Designing a minibinder against PaaD

The target was phenylacetic acid degradation protein PaaD from the TACK group.

Target sequence: MSGDGELKRLFDKFSQDPYCRLLGIRLLELKRGYSKVALRVTEDMLNFHGVAHGGLILSVADAAFAAASNSHNRVAIALNININYRRPVRAGEELVAEAFEESLGRTTALYRVVVRDSAGNVVAICEGLAYRRDEPVVS

Starting binder sequence: QEETTPEDKLEEVERALASGDNDPFTRAQLETLRRILKFAKAIDEIGDENGPDGQEAVDRFLFGQ

Structure prediction before any mutation:
């Protein structure tokens, strides 16, 4: 299996993620240990203060983390996610999350995720720890 | 590109903490990373200590399976 063909199959598989489809999270880019996703905040995603729900922002970060952690074609399951929220977001704004690999071991891998608004401001910073299993994501 | 191992990353974080150059926010963030990486090291040790049964051992530890 070639690396490019495998990444394309991984990209396609992640793009069909049911939760990402439910929320409208789009995978924009996938490389080994790196991902980029985007989401437009809708009125249904706001908290009672009228800004994007913290859980929605976490979901966008988690999607980037999930894509990047599975990019080596080994099933990767989230063990720990830590998020610090830095800026509120309003409906109509576009969120972009990028996941960067910080460490890659045989059994675990650590990712940093930066979530930004369309102006480039940091909305949240996240760390995710993945458990790497032996099974492939795609064949 | 050479992948940074969890052990390498932990050493990097420990060295940064030991330097004493960090503002309070950076220090707190490094301490959080150290905690996460120590947990990762514990998982890696369970996997390594069980040889070919490593995944099953980690599964049992994490999920009671």
């Amino acid at each position: 299996m070639s690396g490019d063909g495998e990444l394309k199959r991984l990209f396609d598989k992640f793009s069909q993620d049911p939760y990402c489809r439910l929320l409208g999270i789009r995978l924009l880019e996938l490389k080994r240990g790196y991902s980029k996703v985007a989401l437009r905040v809708t009125e249904d995603m706001l908290n009672f203060h009228g800004v994007a729900h913290g859980g929605l922002i976490l979901s966008v970060a988690d999607a980037a983390f999930a894509a990047a952690s599975n990019s080596h074609n080994r099933v990767a399951i989230a063990l720990n996610i830590n998020i610090n929220y830095r800026r509120p977001v309003r409906a109509g704004e576009e969120l972009v999350a990028e996941a960067f690999e910080e460490s890659l071991g045989r059994t675990t891998a650590l990712y940093r995720v930066v979530v930004r608004d369309s102006a480039g401001n940091v909305v949240a910073i996240c760390e995710g720890l993945a458990y790497r299993r032996d099974e492939p994501v795609v064949s | 590109q050479e992948e940074t191992t969890p052990e390498d990353k932990l050493e990097e974080v420990e060295r940064a903490l030991a330097s004493g150059d960090n503002d309070p926010f950076t220090r707190a963030q490094l301490e959080t990373l150290r905690r996460i990486l120590k947990f990762a090291k514990a998982i890696d040790e369970i996997g390594d200590e069980n040889g070919p049964d490593g995944q099953e051992a980690v599964d049992r530890f994490l999920f009671g399976q």

Every structure here was computed, and all statements about binding were inferred from those models rather than measured.

The first variant combined the binder mutations P6L and V58I, and predicted affinity decreased. P6, in helix 1, had rested against the target's S103 and G105, while V58, in helix 3, lay on the target's Y131. With both enlarged, the binder could not be placed reliably. Either site may have been short of room, and the starting design remained the running best.

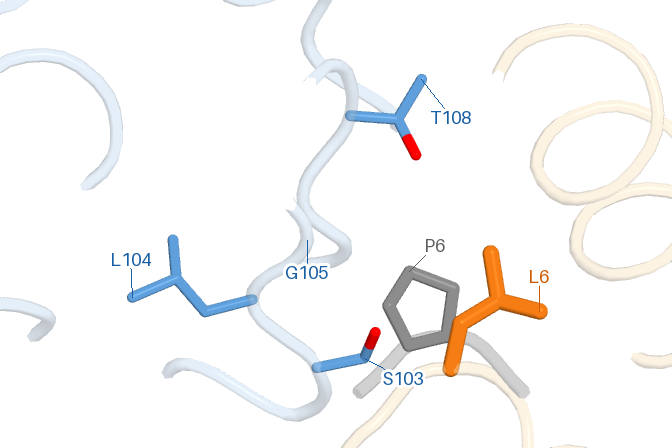
P6L near the target's S103, L104, G105 and T108, with the old side chain in gray, the new one in orange and target residues in blue. Each close-up shows one of several predicted models, with close polar atoms joined by dashes; the description keeps to bonds found in a majority of the models.

Pairing E3D with I36P also lowered predicted affinity. In the binder's N-terminal loop, E3 had packed on the target's L104, a contact the shorter aspartate did not hold. In helix 2, I36 had covered the target's L129, whereas proline only grazed L110 and L129, and the binder's D44 lost its hydrogen bond to the backbone of target T108. Proline tends to distort helices, making it the likelier culprit, though the mutations were not separated.

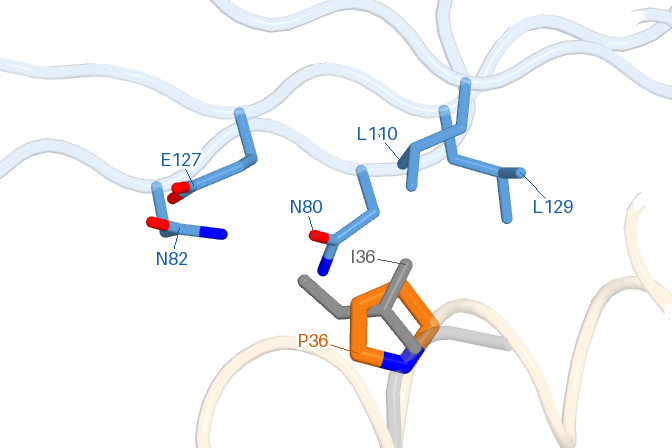
I36P with the target's N80, N82, L110, E127 and L129.

With T4F and P6A together, predicted affinity increased. F4 kept the backbone-to-backbone hydrogen bond that T4 had made with the target's L104. A6 only brushed target S103 and T108, and the binder's E3 and K9 eased away from L104 and S103, respectively. These contacts did not explain the gain, and neither mutation could be credited alone. Both were carried forward in the new running best.

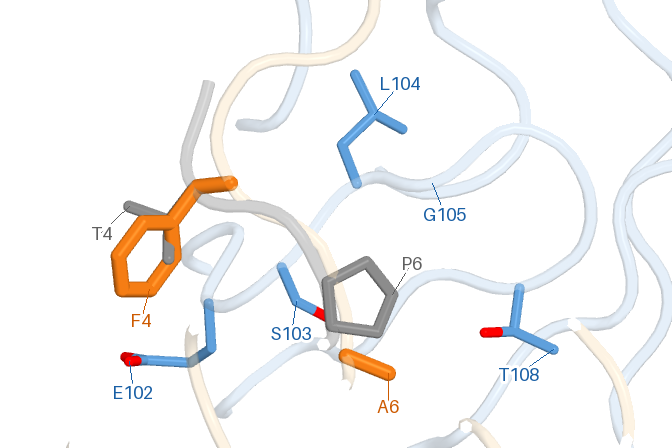
T4F and P6A beside the target's E102, S103, L104, G105 and T108.

D59R, in helix 3, brought a decrease in predicted affinity. The aspartate had hydrogen-bonded to the target's Y131 and formed a salt bridge with its R133. Arginine hardly reached Y131 and could not pair with another positive residue. The binder's Q55 also gave up its hydrogen bonds to target Y131, D134 and E135 while gaining one to the R132 backbone, suggesting that D59 helped hold its neighbour in position.

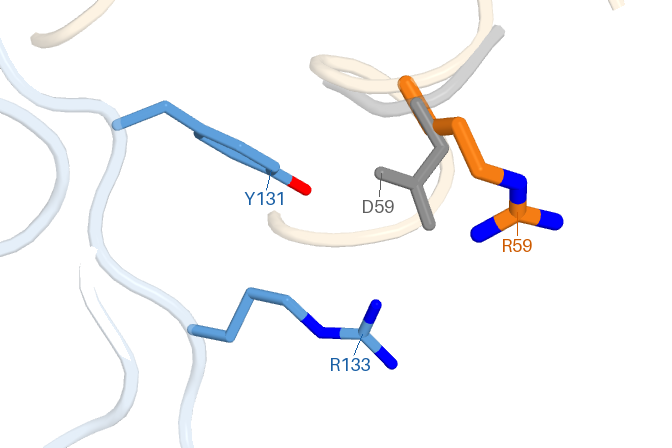
D59R with the target's Y131 and R133.

Predicted affinity rose with F25Y, in helix 2. Phenylalanine had packed on the target's N84 and R86, and tyrosine packed on R86 alone. An aromatic ring bearing a hydroxyl may suit this polar patch better, but no new hydrogen bond appeared to account for the improvement. Y25 joined the running best.

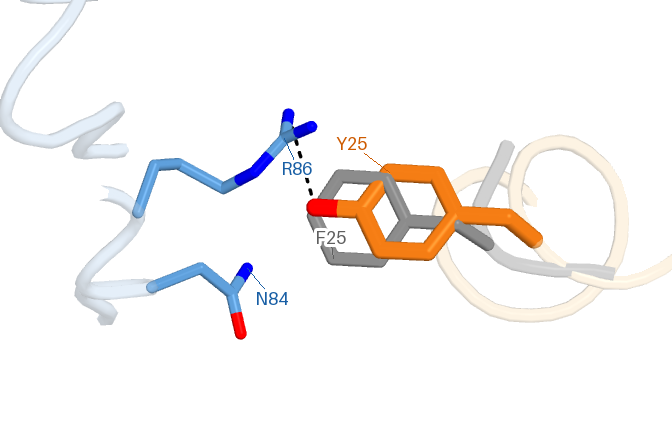
F25Y beside the target's N84 and R86.

The next variant carried E3Y, and its predicted affinity increased. In the running best, E3 made only glancing contact with the target's L104. Tyrosine lay across L104, G105 and R106, where a target strand runs into a loop. A broad ring can cover both a leucine and the exposed backbone at a glycine, which plausibly explained the gain. This variant became the running best.

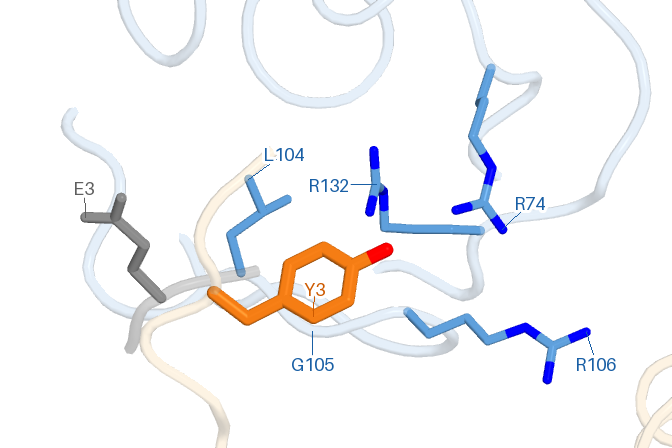
E3Y with the target's R74, L104, G105, R106 and R132.

Q29Y, in helix 2, reduced predicted affinity. Glutamine had hydrogen-bonded to the target's N84, whereas tyrosine packed against and hydrogen-bonded to the target's E127. Meanwhile the binder's Y25 came off target R86. The new contacts apparently did not repay what was lost, and Q29 stayed.

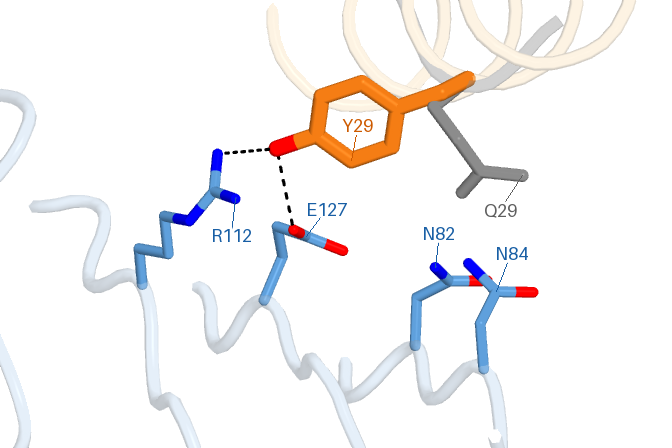
Q29Y among the target's N82, N84, R112 and E127.

When Y3R was combined with Y25F, predicted affinity fell. R3 made a backbone hydrogen bond with the target's L104 but lacked the tyrosine's packing across L104 to R106. F25 found no lasting contact, and the binder's Q29 lost its bond to target N84. Both mutations removed a tyrosine that had helped on its own, so both may have contributed.

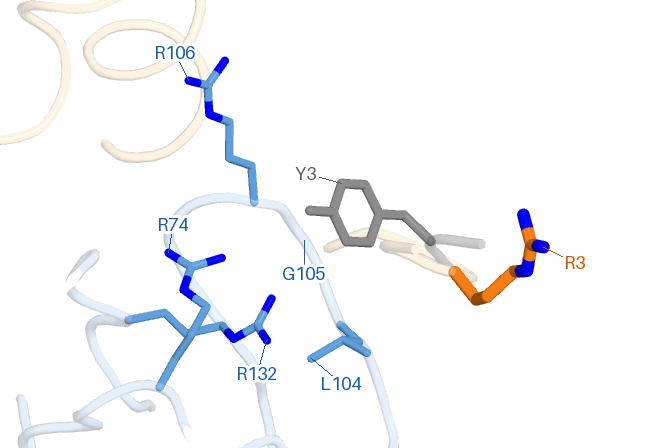
Y3R with the target's R74, L104, G105, R106 and R132.

V58Y caused a large decrease in predicted affinity. In the running best, valine nestled against the target's T107 and Y131, but with tyrosine the model gave no dependable arrangement of the complex. The ring was probably too big for that space. The earlier variant containing V58I fitted this reading, although it had carried a second mutation.

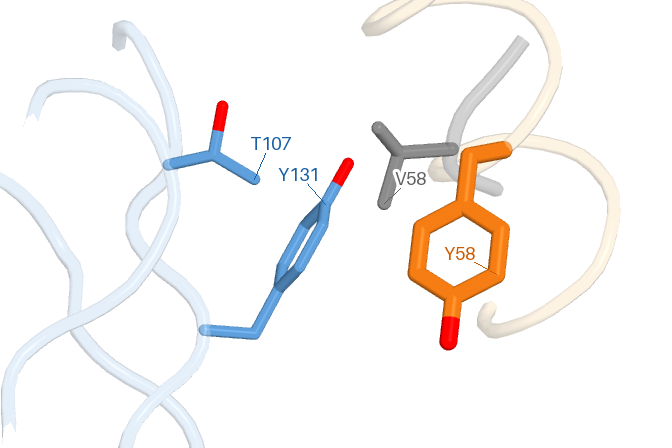
V58Y against the target's T107 and Y131.

The combination of Y3E and Q55R lowered predicted affinity sharply. E3 only skimmed the target loop that tyrosine had covered. In helix 3, Q55 had packed on the target's R133 and D134 and made hydrogen bonds with Y131, the D134 backbone and E135. Arginine replaced those bonds with a salt bridge to D134, while bringing its positive charge close to the target's R74. A neutral amide may suit this mixture of charges better, but Y3E reversed an earlier gain and probably shared the blame.

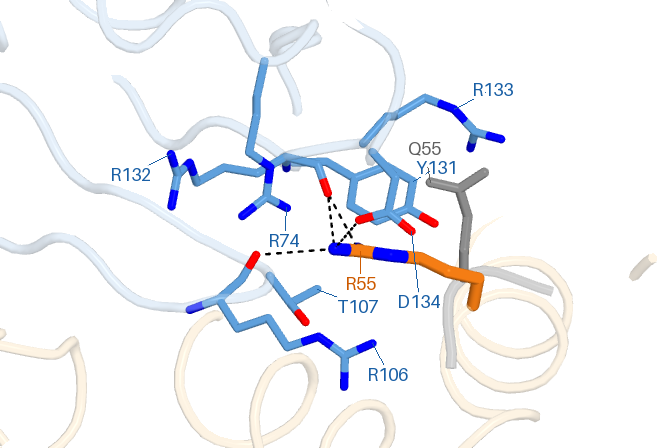
Q55R with the target's R74, R106, T107 and Y131 through D134.

After D44L, in helix 2, predicted affinity dropped steeply. The aspartate had packed on the target's T108 and hydrogen-bonded to both its side chain and its backbone. Leucine is similar in size but its side chain cannot form such bonds, and the binder no longer settled into a trustworthy position. D44 therefore looked like a polar anchor for the helix.

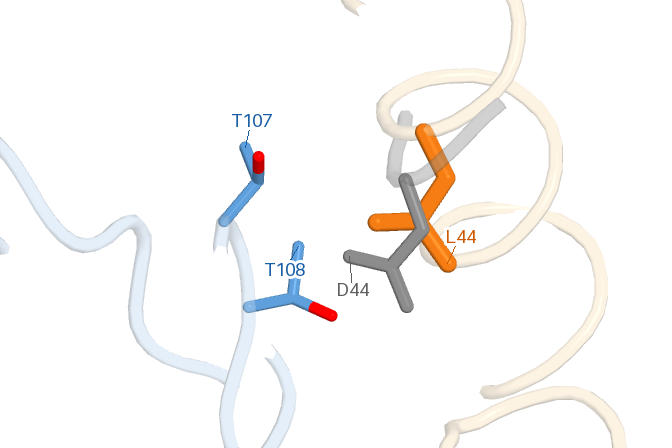
D44L beside the target's T107 and T108.

Predicted affinity decreased with D59Y. Tyrosine made only slight contact with the target's Y131, giving up the aspartate's hydrogen bond there and its salt bridge to R133. The binder's Q55 again shifted, losing its bonds to target Y131 and D134 in favour of the R132 backbone. Since a neutral replacement fared poorly as well as a positive one, the missing carboxylate was a better explanation than charge repulsion alone.

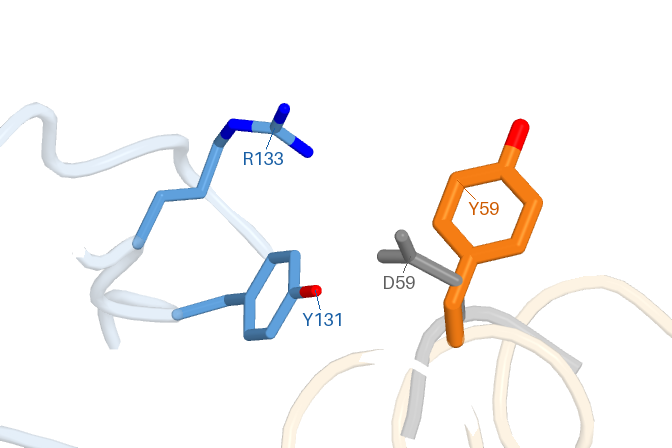
D59Y with the target's Y131 and R133.

Y3F led to lower predicted affinity. Phenylalanine still packed on the target's L104, but no longer on G105 or R106. Only the hydroxyl had been removed, so an aromatic ring was evidently not the whole story. The polar tip may have helped seat tyrosine along the loop, though it showed no specific hydrogen bond.

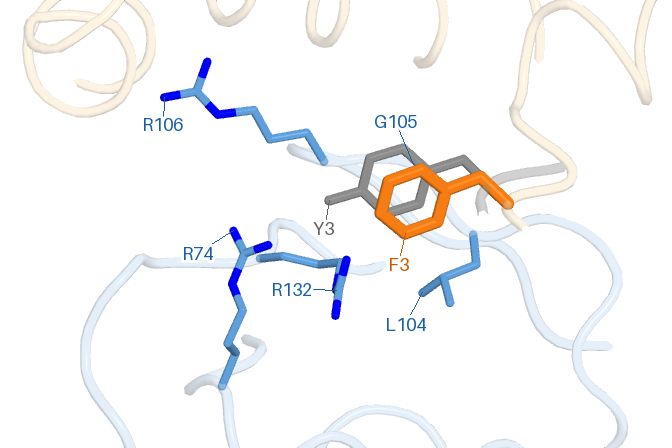
Y3F with the target's R74, L104, G105, R106 and R132.

For Y3A together with Q55K, the decrease in predicted affinity was large. Alanine scarcely touched the target's L104. Lysine formed a salt bridge with the target's E135, but sat near the positive R133 and lacked the glutamine's backbone hydrogen bonds. The binder's Q29 also let go of target N84. As with arginine, a positive residue at 55 met both attraction and repulsion, and its effect could not be separated from the loss of Y3.

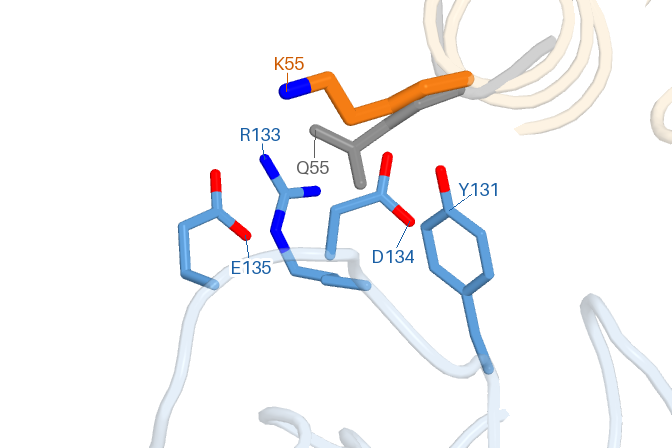
Q55K among the target's Y131, R133, D134 and E135.

L33E, in helix 2, left predicted affinity essentially unchanged. In the running best, leucine was only loosely in touch with the target's L110 and E127. Glutamate placed a negative charge near E127, and the binder's Q29 lost its bond to target N84, without evident cost. This suggested that neither L33 nor that hydrogen bond contributed much. The running best kept its leucine.

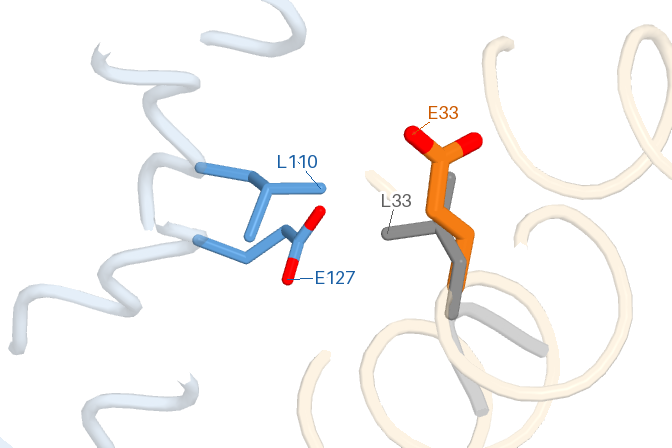
L33E near the target's L110 and E127.

A40L, also in helix 2, produced a large fall in predicted affinity. Alanine had sat against the target's T108 and L129. Leucine kept those contacts and added L110, which the binder's I36 now touched too. Farther away, however, the binder's Y25, Q29 and Q55 lost contacts with target R86, N84 and D134, respectively. The larger side chain probably wedged the helix out of position, gaining local packing at the expense of the overall fit.

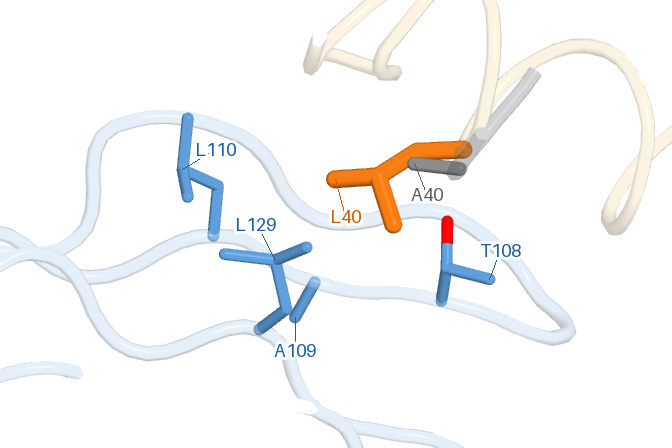
A40L against the target's T108, A109, L110 and L129.

The variant with Q29E and A42R had decreased predicted affinity. E29 traded the hydrogen bond to the target's N84 for packing there and a salt bridge with R86, while the binder's Y25 lost its place on that arginine. Position 42, in helix 2, had no consistent target contact before or after. As with Q29Y, displacing Y25 may have been the cost, though an indirect effect of A42R could not be excluded.

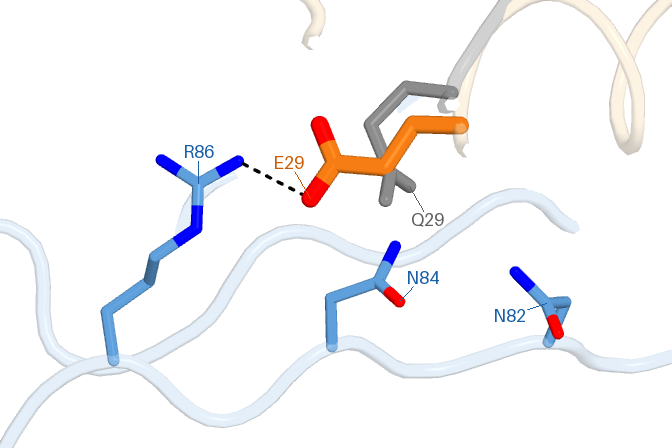
Q29E with the target's N82, N84 and R86.

Making F63E, in helix 3, lowered predicted affinity. Phenylalanine had packed on the target's Y131, whereas glutamate made no sustained contact, and the binder's Q29 again lost its bond to target N84. A charged side chain was presumably a poor substitute for ring-on-ring packing.

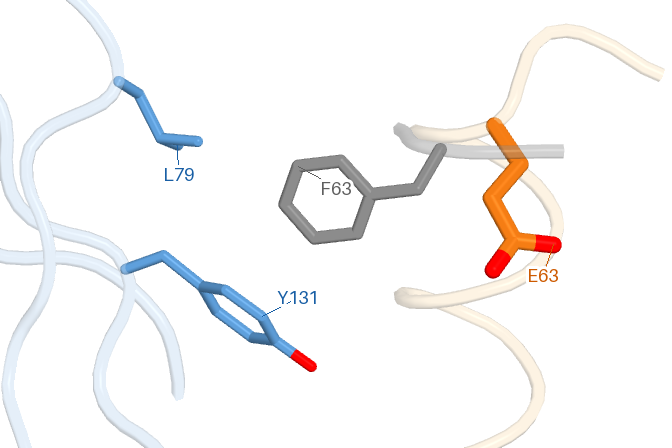
F63E near the target's L79 and Y131.

With K9F, in helix 1, predicted affinity decreased. Lysine had lain along the target's E102 and formed a salt bridge with it. Phenylalanine still packed on E102 and also reached the target's L110, but the added nonpolar contact apparently did not make up for the lost charge pair.

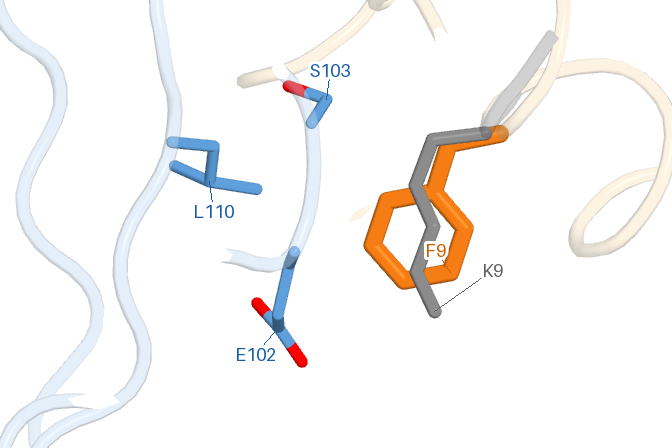
K9F with the target's E102, S103 and L110.

The best design overall carried E3Y, T4F, P6A and F25Y. Its predicted affinity was far higher than that of the starting design, and its interface was modelled with confidence.

Final binder sequence: QEYFTAEDKLEEVERALASGDNDPYTRAQLETLRRILKFAKAIDEIGDENGPDGQEAVDRFLFGQ

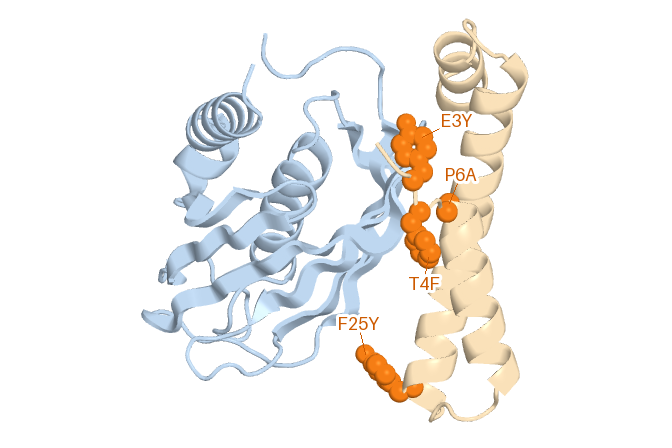
The whole final complex, with the target in pale blue, the binder in pale orange and the side chains that differ from the start as orange spheres.

Taken together, the predictions favoured a binder whose helix 2 lay close against the target's strands. That called for a small residue at binder position 40 and an aspartate at 44 to hydrogen-bond with target T108. Around them, the binder's nonpolar I36, L37, F39 and I43 covered target L129, L110 and T108, although none of these was tested alone. Helix 3 did best with a compact valine at 58, an aspartate at 59 for target Y131 and R133, and phenylalanine at 63 against Y131, alongside the untested L62. A neutral glutamine at 55 appeared to suit the target's Y131 to E135 stretch, on evidence from paired mutations only.

At the edges, the models preferred tyrosine at binder position 3 across target L104 to R106, tyrosine at 25 on target R86, and lysine at 9 opposite target E102. F4 and A6 were favoured as a pair, glutamine at 29 left Y25 undisturbed, and position 33 tolerated a charge. The predictions argued against bulk at 40 or 58, against removing the carboxylates at 44 or 59, and more tentatively against proline at 36 or a positive charge at 55. A new salt bridge or extra packing was not enough in these models when it came at the expense of contacts already in place.